User: The target is the outer membrane lipoprotein carrier protein LolA from Euryhalocaulis, possibly just one domain of it. Its sequence is: MKALYSLCLLLLVPQAAHSNDIAALEAAISDAEARLEDHESTRFSFRKTIEQPDVRVVLRYDPSQKPPWSVIGEETDAAEAASRSHNESLAGAEEPPDRDALITDPRRLLTAGETDFLREEDGAWVYNFDLKEGVEMAGGGERADITRYLDGEVFVDKESGRLSGMRFFAPEPFKPAPVAKVKEMNVRIDFAPVDGGEGPLVSVREETKVSGSAMFQNFSEQSTTTYSGFEMVETAPE
The binder is a 70-residue minibinder. Its starting sequence is: SDDDEKALEKGKDFMKSFFSAFVGSSEEFFDSFYDDLKDVLKKKGIDATNEPTLIKTFVSYLFLYIKVQR

Here is the predicted structure of the unmutated complex.
């Protein structure tokens, strides 16, 4: 006995979403915007952990405190210097640290040029985005010179449909200065809802790897920054 | 010391060029970073006349600075 039609049923496996579908990215951006609109007045305290091979710094930001940055891990010279530097930088900052951790203008991340689907990776749809060159704002909002050597990618989680991360990387080695070479550069930023649910998207982890040589000295820098322990502090008064 | 200051000044053009590639061209930002670097070297007792150690300290501090200034 033969079941010729049974083989066709195995071919009914659901197809993945259309691989070049910008609509999924637009929906993810719209979701991020909606989450922000629901929390425009919300302020947060949080922990910031900076880790390098020989360095661990744990800071707390609390907008109700003065100064708002403090060391909450081991009180090393590096931790005290980082806390002081964070507090000193507030005077020149455009946004307070808790607002800066939010994904506040997701459409600006995908400003000029073409945005195309690239690939699926680890359960995410990956799209290119152009790193905007600062030609139009010389010095004032211009990205660093190395942005011309970098590619940008944005990630949309397939299961949730949310913005899940972005990446900046050098597709090939480059020379940022006459007696220097960058062999590898990769920055990965991960996003998640601040409360694991309906809250605004925040950066939760940033991983940086840069290696090369400068003045004939090899360097390899790796660091991880994590943002955790977000707690609501207050909402806008009436 | 005079020897430390001379070694730092000798490498300043390179450090400024390398800094600008990662942070962008700004006299104010570089001058602030450079003053902080001098303080780091002093507090850690690092001999600025040792060029390999100076460059490694500069690169490590630059990437820490970038993480802080974001």
């Amino acid at each position: 006995m033969k079941a010729l039609y049974s083989l066709c049923l195995l071919l009914l496996v659901p197809q993945a979403a259309h691989s070049n579908d910008i609509a999924a990215l637009e929906a993810a951006i719209s979701d991020a915007e909606a989450r922000l609109e629901d929390h425009e007045s919300t302020r947060f305290s949080f922990r910031k952990t900076i880790e390098q091979p020989d360095v661990r710094v744990v800071l707390r930001y609390d907008p109700s405190q003065k100064p708002p940055w403090s060391v909450i891990g081991e009180e090393t010279d590096a931790a005290e210097a980082a806390s002081r530097s964070h507090n000193e930088s507030l005077a020149g900052a455009e946004e307070p640290p808790d607002r800066d951790a939010l994904i506040t203008d997701p459409r600006r991340l995908l400003t000029a040029g073409e945005t195309d689907f690239l690939r699926e990776e680890d359960g995410a749809w990956v799209y290119n985005f152009d790193l905007k060159e600062g030609v139009e704002m010389a010095g004032g909002g211009e990205r660093a010179d190395i942005t011309r050597y970098l590619d940008g990618e944005v990630f949309v989680d397939k299961e949730s449909g949310r913005l899940s991360g972005m990446r900046f990387f050098a597709p090939e080695p480059f020379k940022p200065a006459p007696v220097a070479k960058v062999k590898e550069m990769n920055v990965r930023i991960d996003f998640a809802p601040v409360d694991g649910g309906e809250g605004p998207l925040v950066s939760v982890r940033e991983e940086t790897k840069v290696s090369g040589s400068a003045m004939f000295q090899n360097f390899s820098e790796q660091s991880t920054t994590t943002y955790s322990g977000f707690e609501m502090v207050e909402t806008a008064p009436e | 010391s005079d020897d430390d200051e001379k070694a730092l000044e000798k490498g300043k053009d390179f450090m400024k060029s390398f800094f600008s590639a990662f942070v962008g061209s700004s006299e104010e930002f570089f001058d602030s970073f450079y003053d902080d670097l001098k303080d780091v070297l002093k507090k850690k007792g690092i001999d600025a006349t040792n060029e390999p150690t100076l460059i490694k300290t500069f690169v490590s501090y630059l990437f820490l600075y970038i993480k802080v200034q974001r």
Which part of the target does the binder sit on?

Model: LolA ferries lipoproteins across the periplasm of Gram-negative bacteria. The site combines helix residues such as D77, A78, A81 and A82, strand residues such as V55, A180, E206, V210, F219 and E221, and loop residues such as E142, P176 and M215. It is therefore largely greasy, with acidic residues scattered through it. Everything here, structures and outcomes alike, is computed by a prediction model and has not been tested at the bench.

User: The first variant is A21F. What does A21 do, and what happens when it becomes phenylalanine?

Model: A21 is on the binder's helix 1. Its backbone hydrogen-bonds to the backbone of the target's D145 and I146, and its small side chain rests against P176. The mutation is expected to hurt, and by a large margin. The model no longer places the variant with confidence, so there are no new contacts to read. A likely reason is size: a bulky ring replaces a methyl group where the two chains run close together. The parent sequence stays as it was.

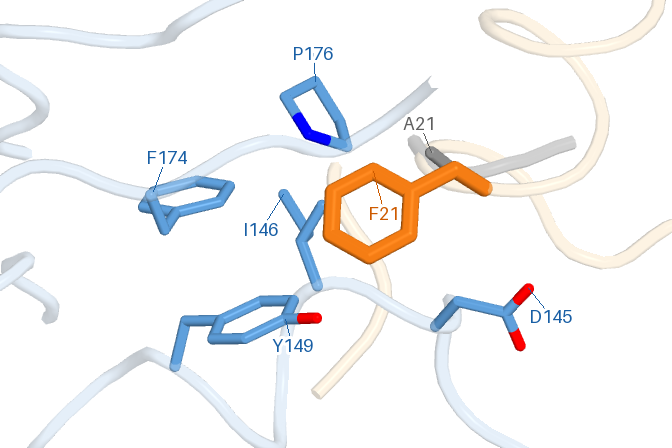
A21F, with the old side chain in gray, the new one in orange and target residues D145, I146, Y149, F174 and P176 in blue. Here and below, any dashes link polar atoms that lie close in one sampled model; the description keeps to bonds found in a majority of the models.

User: Next is L64M, on helix 3. Is that a meaningful change?

Model: Both side chains are greasy, but methionine is longer and more flexible than leucine. In the parent sequence, L64 only grazes the target's Q52. Predicted binding is weaker for the variant, a plain loss, and its pose is too uncertain to show where M64 would sit. With so slight a contact to begin with, the contacts don't explain the drop. L64 is kept.

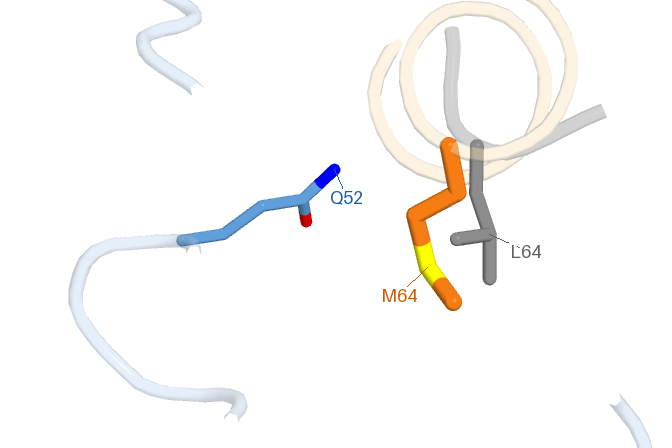
L64M, laid onto the parent's pose, with target residue Q52.

User: The following variant is a double, K43Q/P52L. What do those two residues touch?

Model: K43, on helix 2, lies near the target's R84, a pairing of like charges. P52, on helix 3, packs against the target's Q217. Predicted affinity is much lower with both mutations in place, and the interface can't be modelled reliably. Removing a positive charge near R84 might have looked harmless, and leucine is still greasy, so the contacts offer no clear reason. Nor can the loss be assigned to either mutation. Both are dropped.

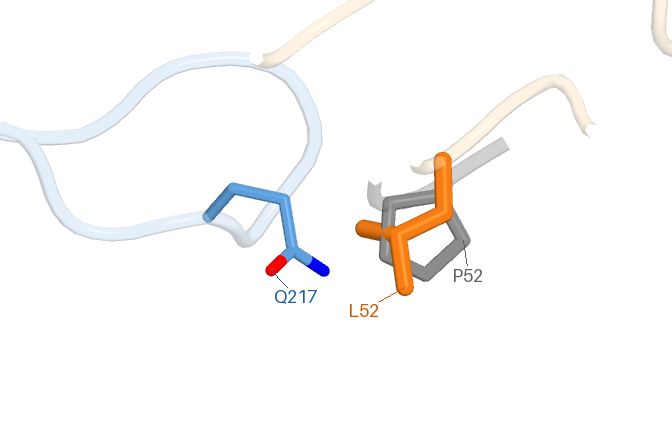
P52L, from the K43Q/P52L variant, laid onto the parent's pose, with target residue Q217.

User: Then comes F18H/R70F. What is being exchanged there?

Model: F18, on helix 1, packs against the target's P176, A180 and F219. R70, at the binder's very end, forms a salt bridge with the target's E206 and a hydrogen bond to Y227. So one mutation puts a more polar ring in a greasy spot, and the other swaps a charge for a greasy ring beside an acid. Predicted binding is reduced, and the new side chains have no dependable position. Either swap could plausibly cost something, but the pair doesn't show which one does. The parent sequence is unchanged.

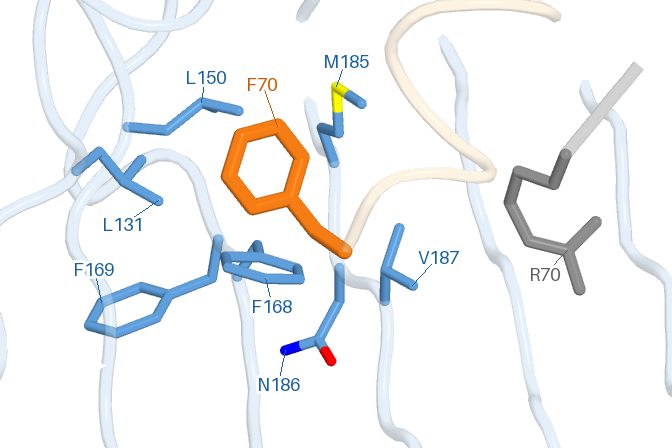
R70F, from the F18H/R70F variant, laid onto the parent's pose, with target residues L131, L150, F168, F169, M185, N186 and V187.

User: Now S25K/V59I. Where do these sit?

Model: S25 is in the loop after helix 1 and has no steady contact with the target. V59 is on helix 3 and packs against the target's F219. Together the mutations are expected to help, a plain gain. I59 still packs on F219, while K25 comes just within reach of the target's E142 and D145. A positive charge near two acids is a reasonable source of benefit, though the contact is faint and the share of each mutation is unknown. S25K/V59I is carried forward as the new parent sequence.

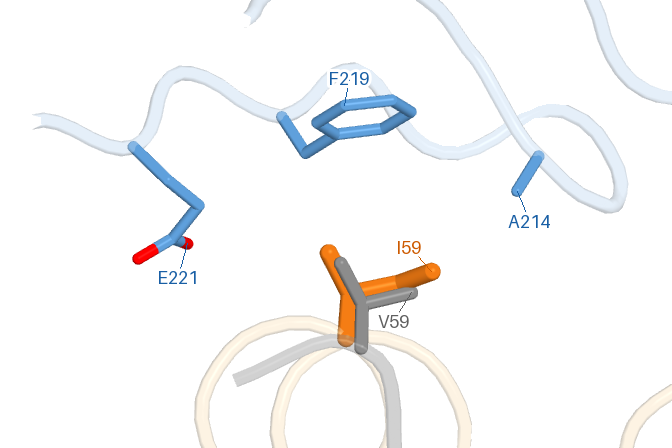
V59I, from the S25K/V59I variant, with target residues A214, F219 and E221.

User: On that parent, the next variant is D4I/K56L. What do D4 and K56 contribute?

Model: D4, near the start of helix 1, has no steady contact with the target. K56, on helix 3, packs along the target's Q217. The pair brings a large predicted loss, and the model gives no trustworthy placement for either new side chain. Leucine lacks lysine's charge, which may matter beside a polar residue, but D4I changes at the same time, so the cause stays open. The parent sequence keeps D4 and K56.

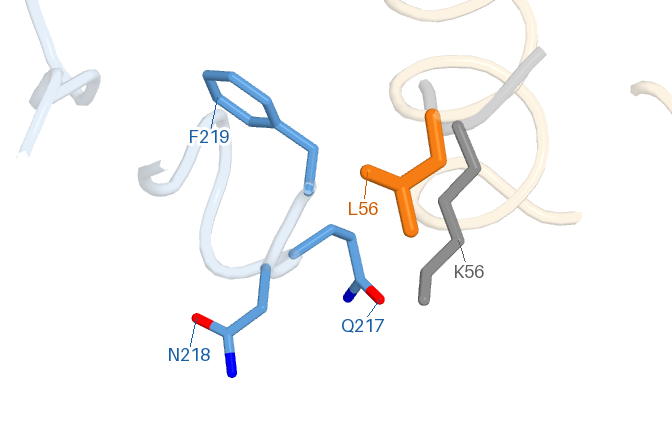
K56L, from the D4I/K56L variant, laid onto the parent's pose, with target residues Q217, N218 and F219.

User: S60K is next. S60 is near an acid, isn't it?

Model: Yes, S60 on helix 3 hydrogen-bonds to the target's E221. On charge alone, a lysine facing a glutamate sounds attractive. Yet the variant is expected to hurt badly, and K60 can't be positioned with any certainty. Lysine is much longer than serine, so lack of room is a possible reason. S60 remains.

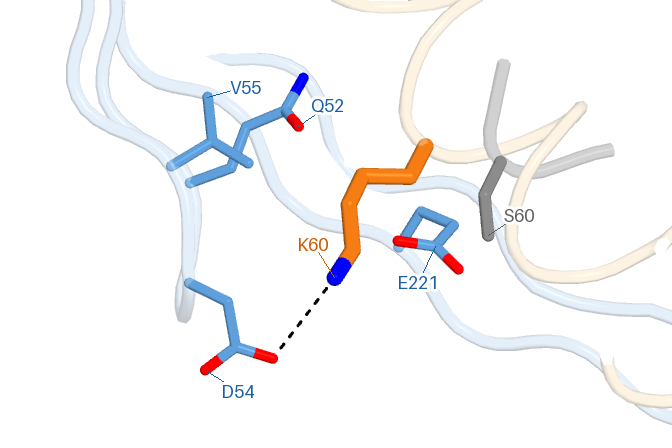
S60K, with target residues Q52, D54, V55 and E221.

User: What about S26N, back in the loop after helix 1?

Model: S26 makes no steady contact with the target, and asparagine is a somewhat larger polar replacement. Predicted binding is improved, a plain gain. N26 makes no steady contact either, so the interface doesn't explain the result. S26N joins the parent sequence.

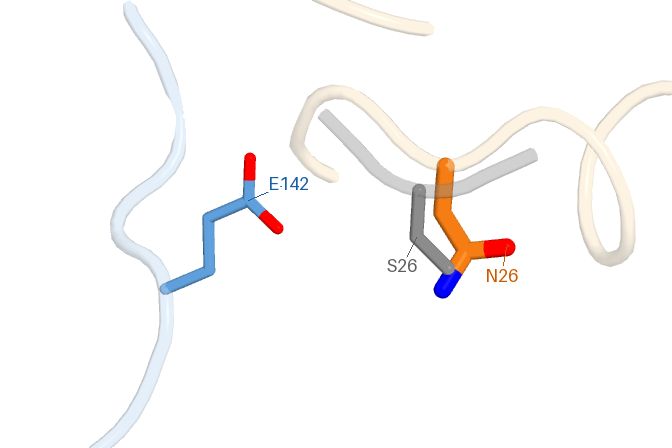
S26N, with target residue E142.

User: The next variant is K56L by itself. What does it isolate?

Model: It separates the leucine swap from D4I. K56 still packs on the target's Q217 in this parent sequence. Predicted affinity is far lower again, with no reliable pose for L56. So K56L is enough to cause a large predicted loss without D4I. Losing the charged end of the side chain next to a polar glutamine is a likely reason. Lysine stays at position 56.

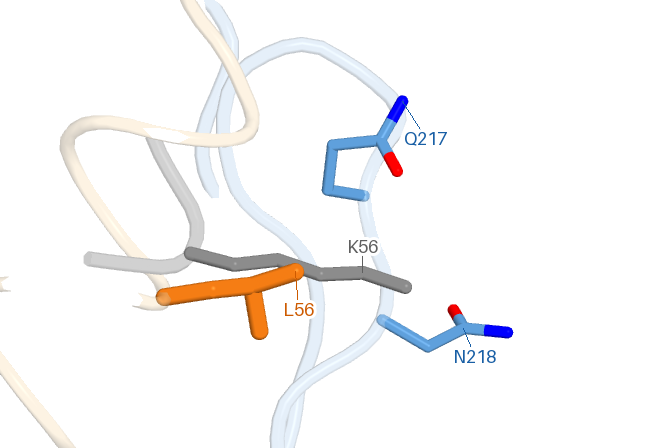
K56L as a single mutation, laid onto the parent's pose, with target residues Q217 and N218.

User: Now A21K/V68I. What are the old contacts?

Model: A21 still has its backbone hydrogen bonds to the target's D145 and I146 and its packing on P176. V68, on helix 3, packs on the target's A82. The double mutant is predicted to bind much more weakly, and its interface is not resolved. A long lysine in place of alanine may be too big for the spot, much as phenylalanine may be, even with D145 nearby. V68I could also contribute, since the two are not separated. Neither is kept.

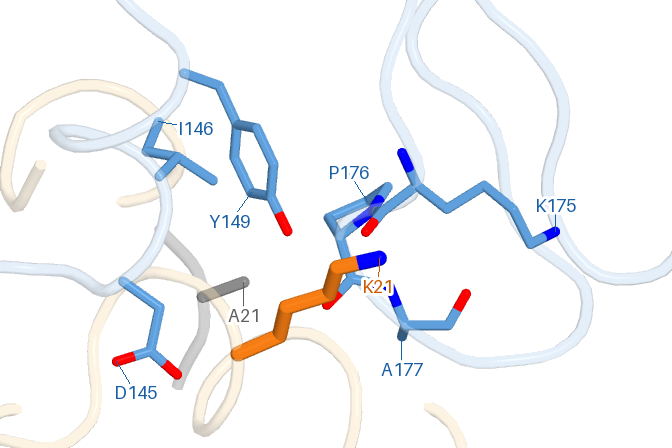
A21K, from the A21K/V68I variant, laid onto the parent's pose, with target residues D145, I146, Y149, K175, P176 and A177.

User: Next, K56S/F63R. Both are on helix 3?

Model: They are. K56 packs on the target's Q217, and F63 packs on V210 and E221. The outcome is a large predicted loss, with neither S56 nor R63 confidently placed. Serine is too short to replace lysine's reach, and arginine gives up the greasy ring that meets V210. Either could be to blame, and the variant can't say which. The parent sequence stands.

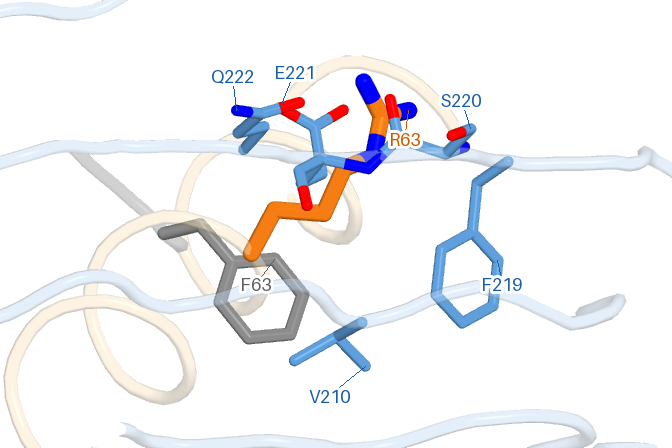
F63R, from the K56S/F63R variant, laid onto the parent's pose, with target residues V210, F219, S220, E221 and Q222.

User: And L64R/R70H?

Model: In the current parent sequence, L64 packs on the target's Q52 and V55, a firmer contact than at the start, while R70 no longer holds a steady one. Predicted binding is greatly reduced. This time the new contacts are visible: R64 only skims the target's A78, H70 touches nothing steadily, and F63 additionally packs on F219. Losing L64's greasy packing is the likelier cause, though R70H is present too. Both mutations are discarded.

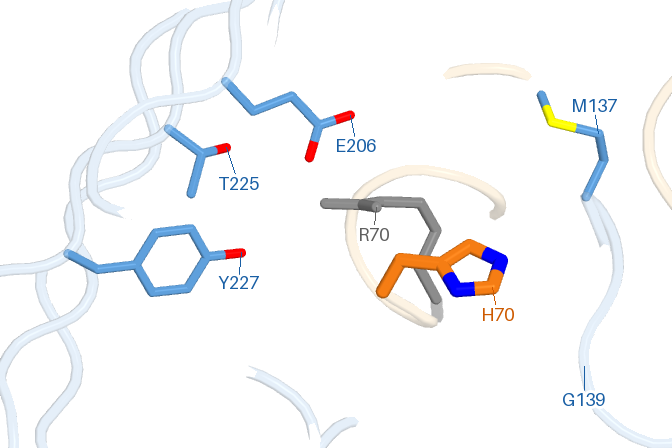
R70H, from the L64R/R70H variant, with target residues M137, G139, E206, T225 and Y227.

User: Q69N shortens a side chain near the end of helix 3. What does Q69 touch?

Model: Q69 packs on the target's S85. Predicted binding is essentially unchanged. N69 hydrogen-bonds to S85 instead, while two contacts elsewhere disappear: F18 with A177 and K56 with Q217. The gain and the losses may roughly cancel. Without a predicted advantage, N69 is not adopted.

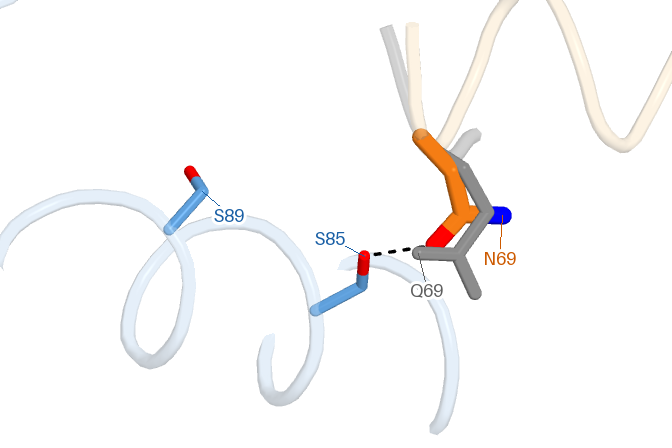
Q69N, with target residues S85 and S89.

User: F29L changes a residue on helix 2. Does F29 reach the target?

Model: Not steadily. The mutation trades an aromatic side chain for a smaller greasy one. The variant shows a plain predicted gain. L29 lightly meets the target's G140, and F18 loses its packing on A177. Those small shifts don't account for the improvement. F29L enters the parent sequence.

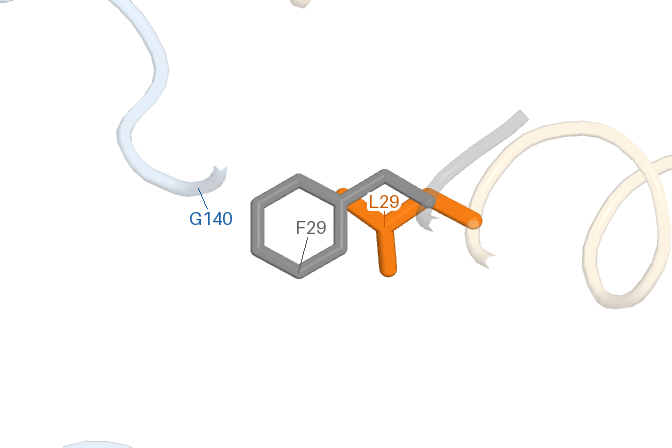
F29L, with target residue G140.

User: What about G24Q/K56F?

Model: G24, in the loop after helix 1, lies lightly against the target's E142, R143 and A144. K56 packs on Q217. The pair is expected to hurt severely, and no dependable pose comes out. Phenylalanine removes the charge at position 56, and glutamine adds bulk at position 24, so either might matter. The effects can't be separated, and the parent sequence is retained.

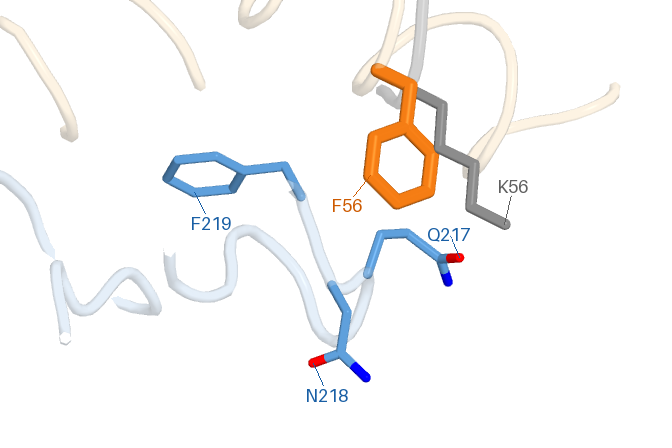
K56F, from the G24Q/K56F variant, laid onto the parent's pose, with target residues Q217, N218 and F219.

User: L64F is next, another greasy residue at position 64. What changes?

Model: L64 packs on the target's Q52 and V55, and phenylalanine is larger and aromatic. Predicted affinity is lower, a plain loss. Even so, F64 keeps both contacts and adds A78, so counting neighbors would point the wrong way. The extra bulk may fit poorly, but the contacts don't show it. L64 stays.

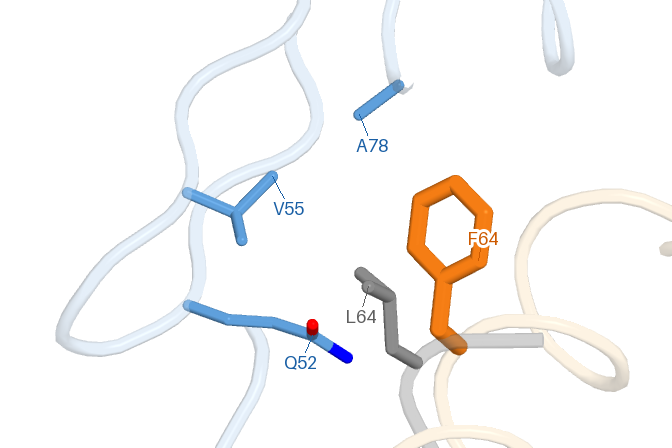
L64F, with target residues Q52, V55 and A78.

User: K56L appears again, now on the parent with L29. Does the new background matter?

Model: K56 is still packed on the target's Q217. The variant again carries a large predicted loss and no settled pose, so the changed background doesn't rescue it. The same inference holds: a greasy side chain seems a poor stand-in for lysine here. K56 is kept.

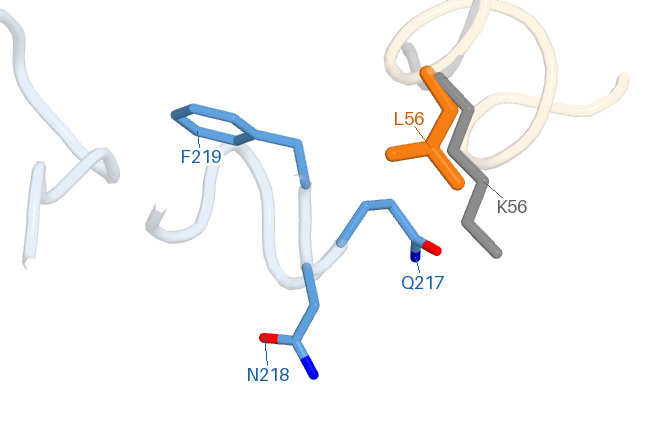
K56L on the parent containing L29, laid onto that parent's pose, with target residues Q217, N218 and F219.

User: Now G11N/I59V, which puts valine back at position 59. What do the old residues do?

Model: G11, on helix 1, has no steady contact with the target, and I59 packs on F219. Predicted binding is stronger, a plain gain. V59 still packs on F219, and N11 lightly touches the target's M215. That new touch may help, but the two mutations are not separated. Both are carried forward.

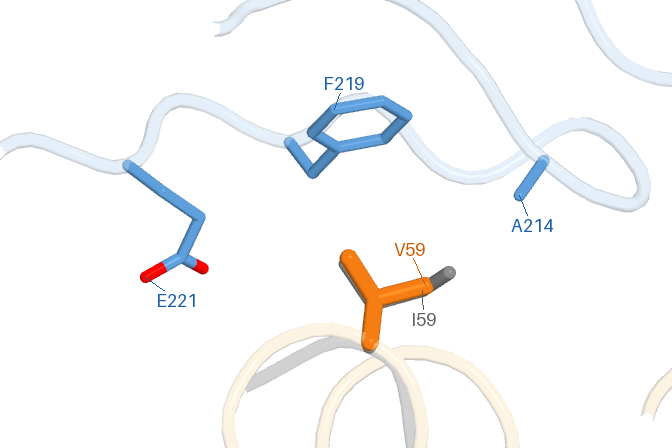
I59V, from the G11N/I59V variant, with target residues A214, F219 and E221.

User: Which sequence is the overall best?

Model: The one with G11N/I59V, which also carries S25K, S26N and F29L. Its predicted binding is far stronger than the starting design's, and its interface is modelled with confidence. K43 now forms a salt bridge with the target's D77. The sequence is: SDDDEKALEKNKDFMKSFFSAFVGKNEELFDSFYDDLKDVLKKKGIDATNEPTLIKTFVSYLFLYIKVQR

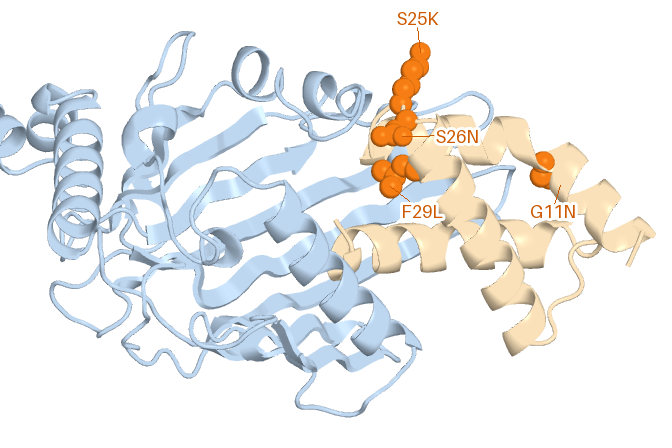
The whole final complex, with the target in pale blue, the binder in pale orange and the side chains that differ from the start as orange spheres.

User: What does this target want from a binder?

Model: The predictions favor two helices doing most of the work. On helix 1, F14, F18 and F22 put aromatic rings against greasy target residues such as A180, M185 and M215. Position 21 favors a small residue: phenylalanine alone is predicted to hurt badly, as is lysine alongside V68I.

On helix 3, P52, I55, V59, F63, L64 and V68 supply greasy contacts. Position 59 appears to accept valine or isoleucine against F219, though both were tried only alongside other mutations. Position 64 favors leucine; methionine and phenylalanine each weaken predicted binding, and arginine does so in a double mutant.

Charge matters at particular points. K56 beside Q217 is the clearest case: leucine alone is strongly disfavored in two backgrounds, and serine and phenylalanine also fail in company. K67 pairs with E206 and K43 with D77, sensible matches of opposite charge, although K67 is never varied and K43 only together with P52. An acid nearby doesn't guarantee that lysine will suit, as S60K beside E221 shows.

Residues with little or no target contact deserve attention too. S26N and F29L each improve predicted binding alone, for reasons the contacts don't reveal. The predictions favor keeping the greasy core and K56, avoiding bulk at position 21 and lysine at position 60, and exploring the edges.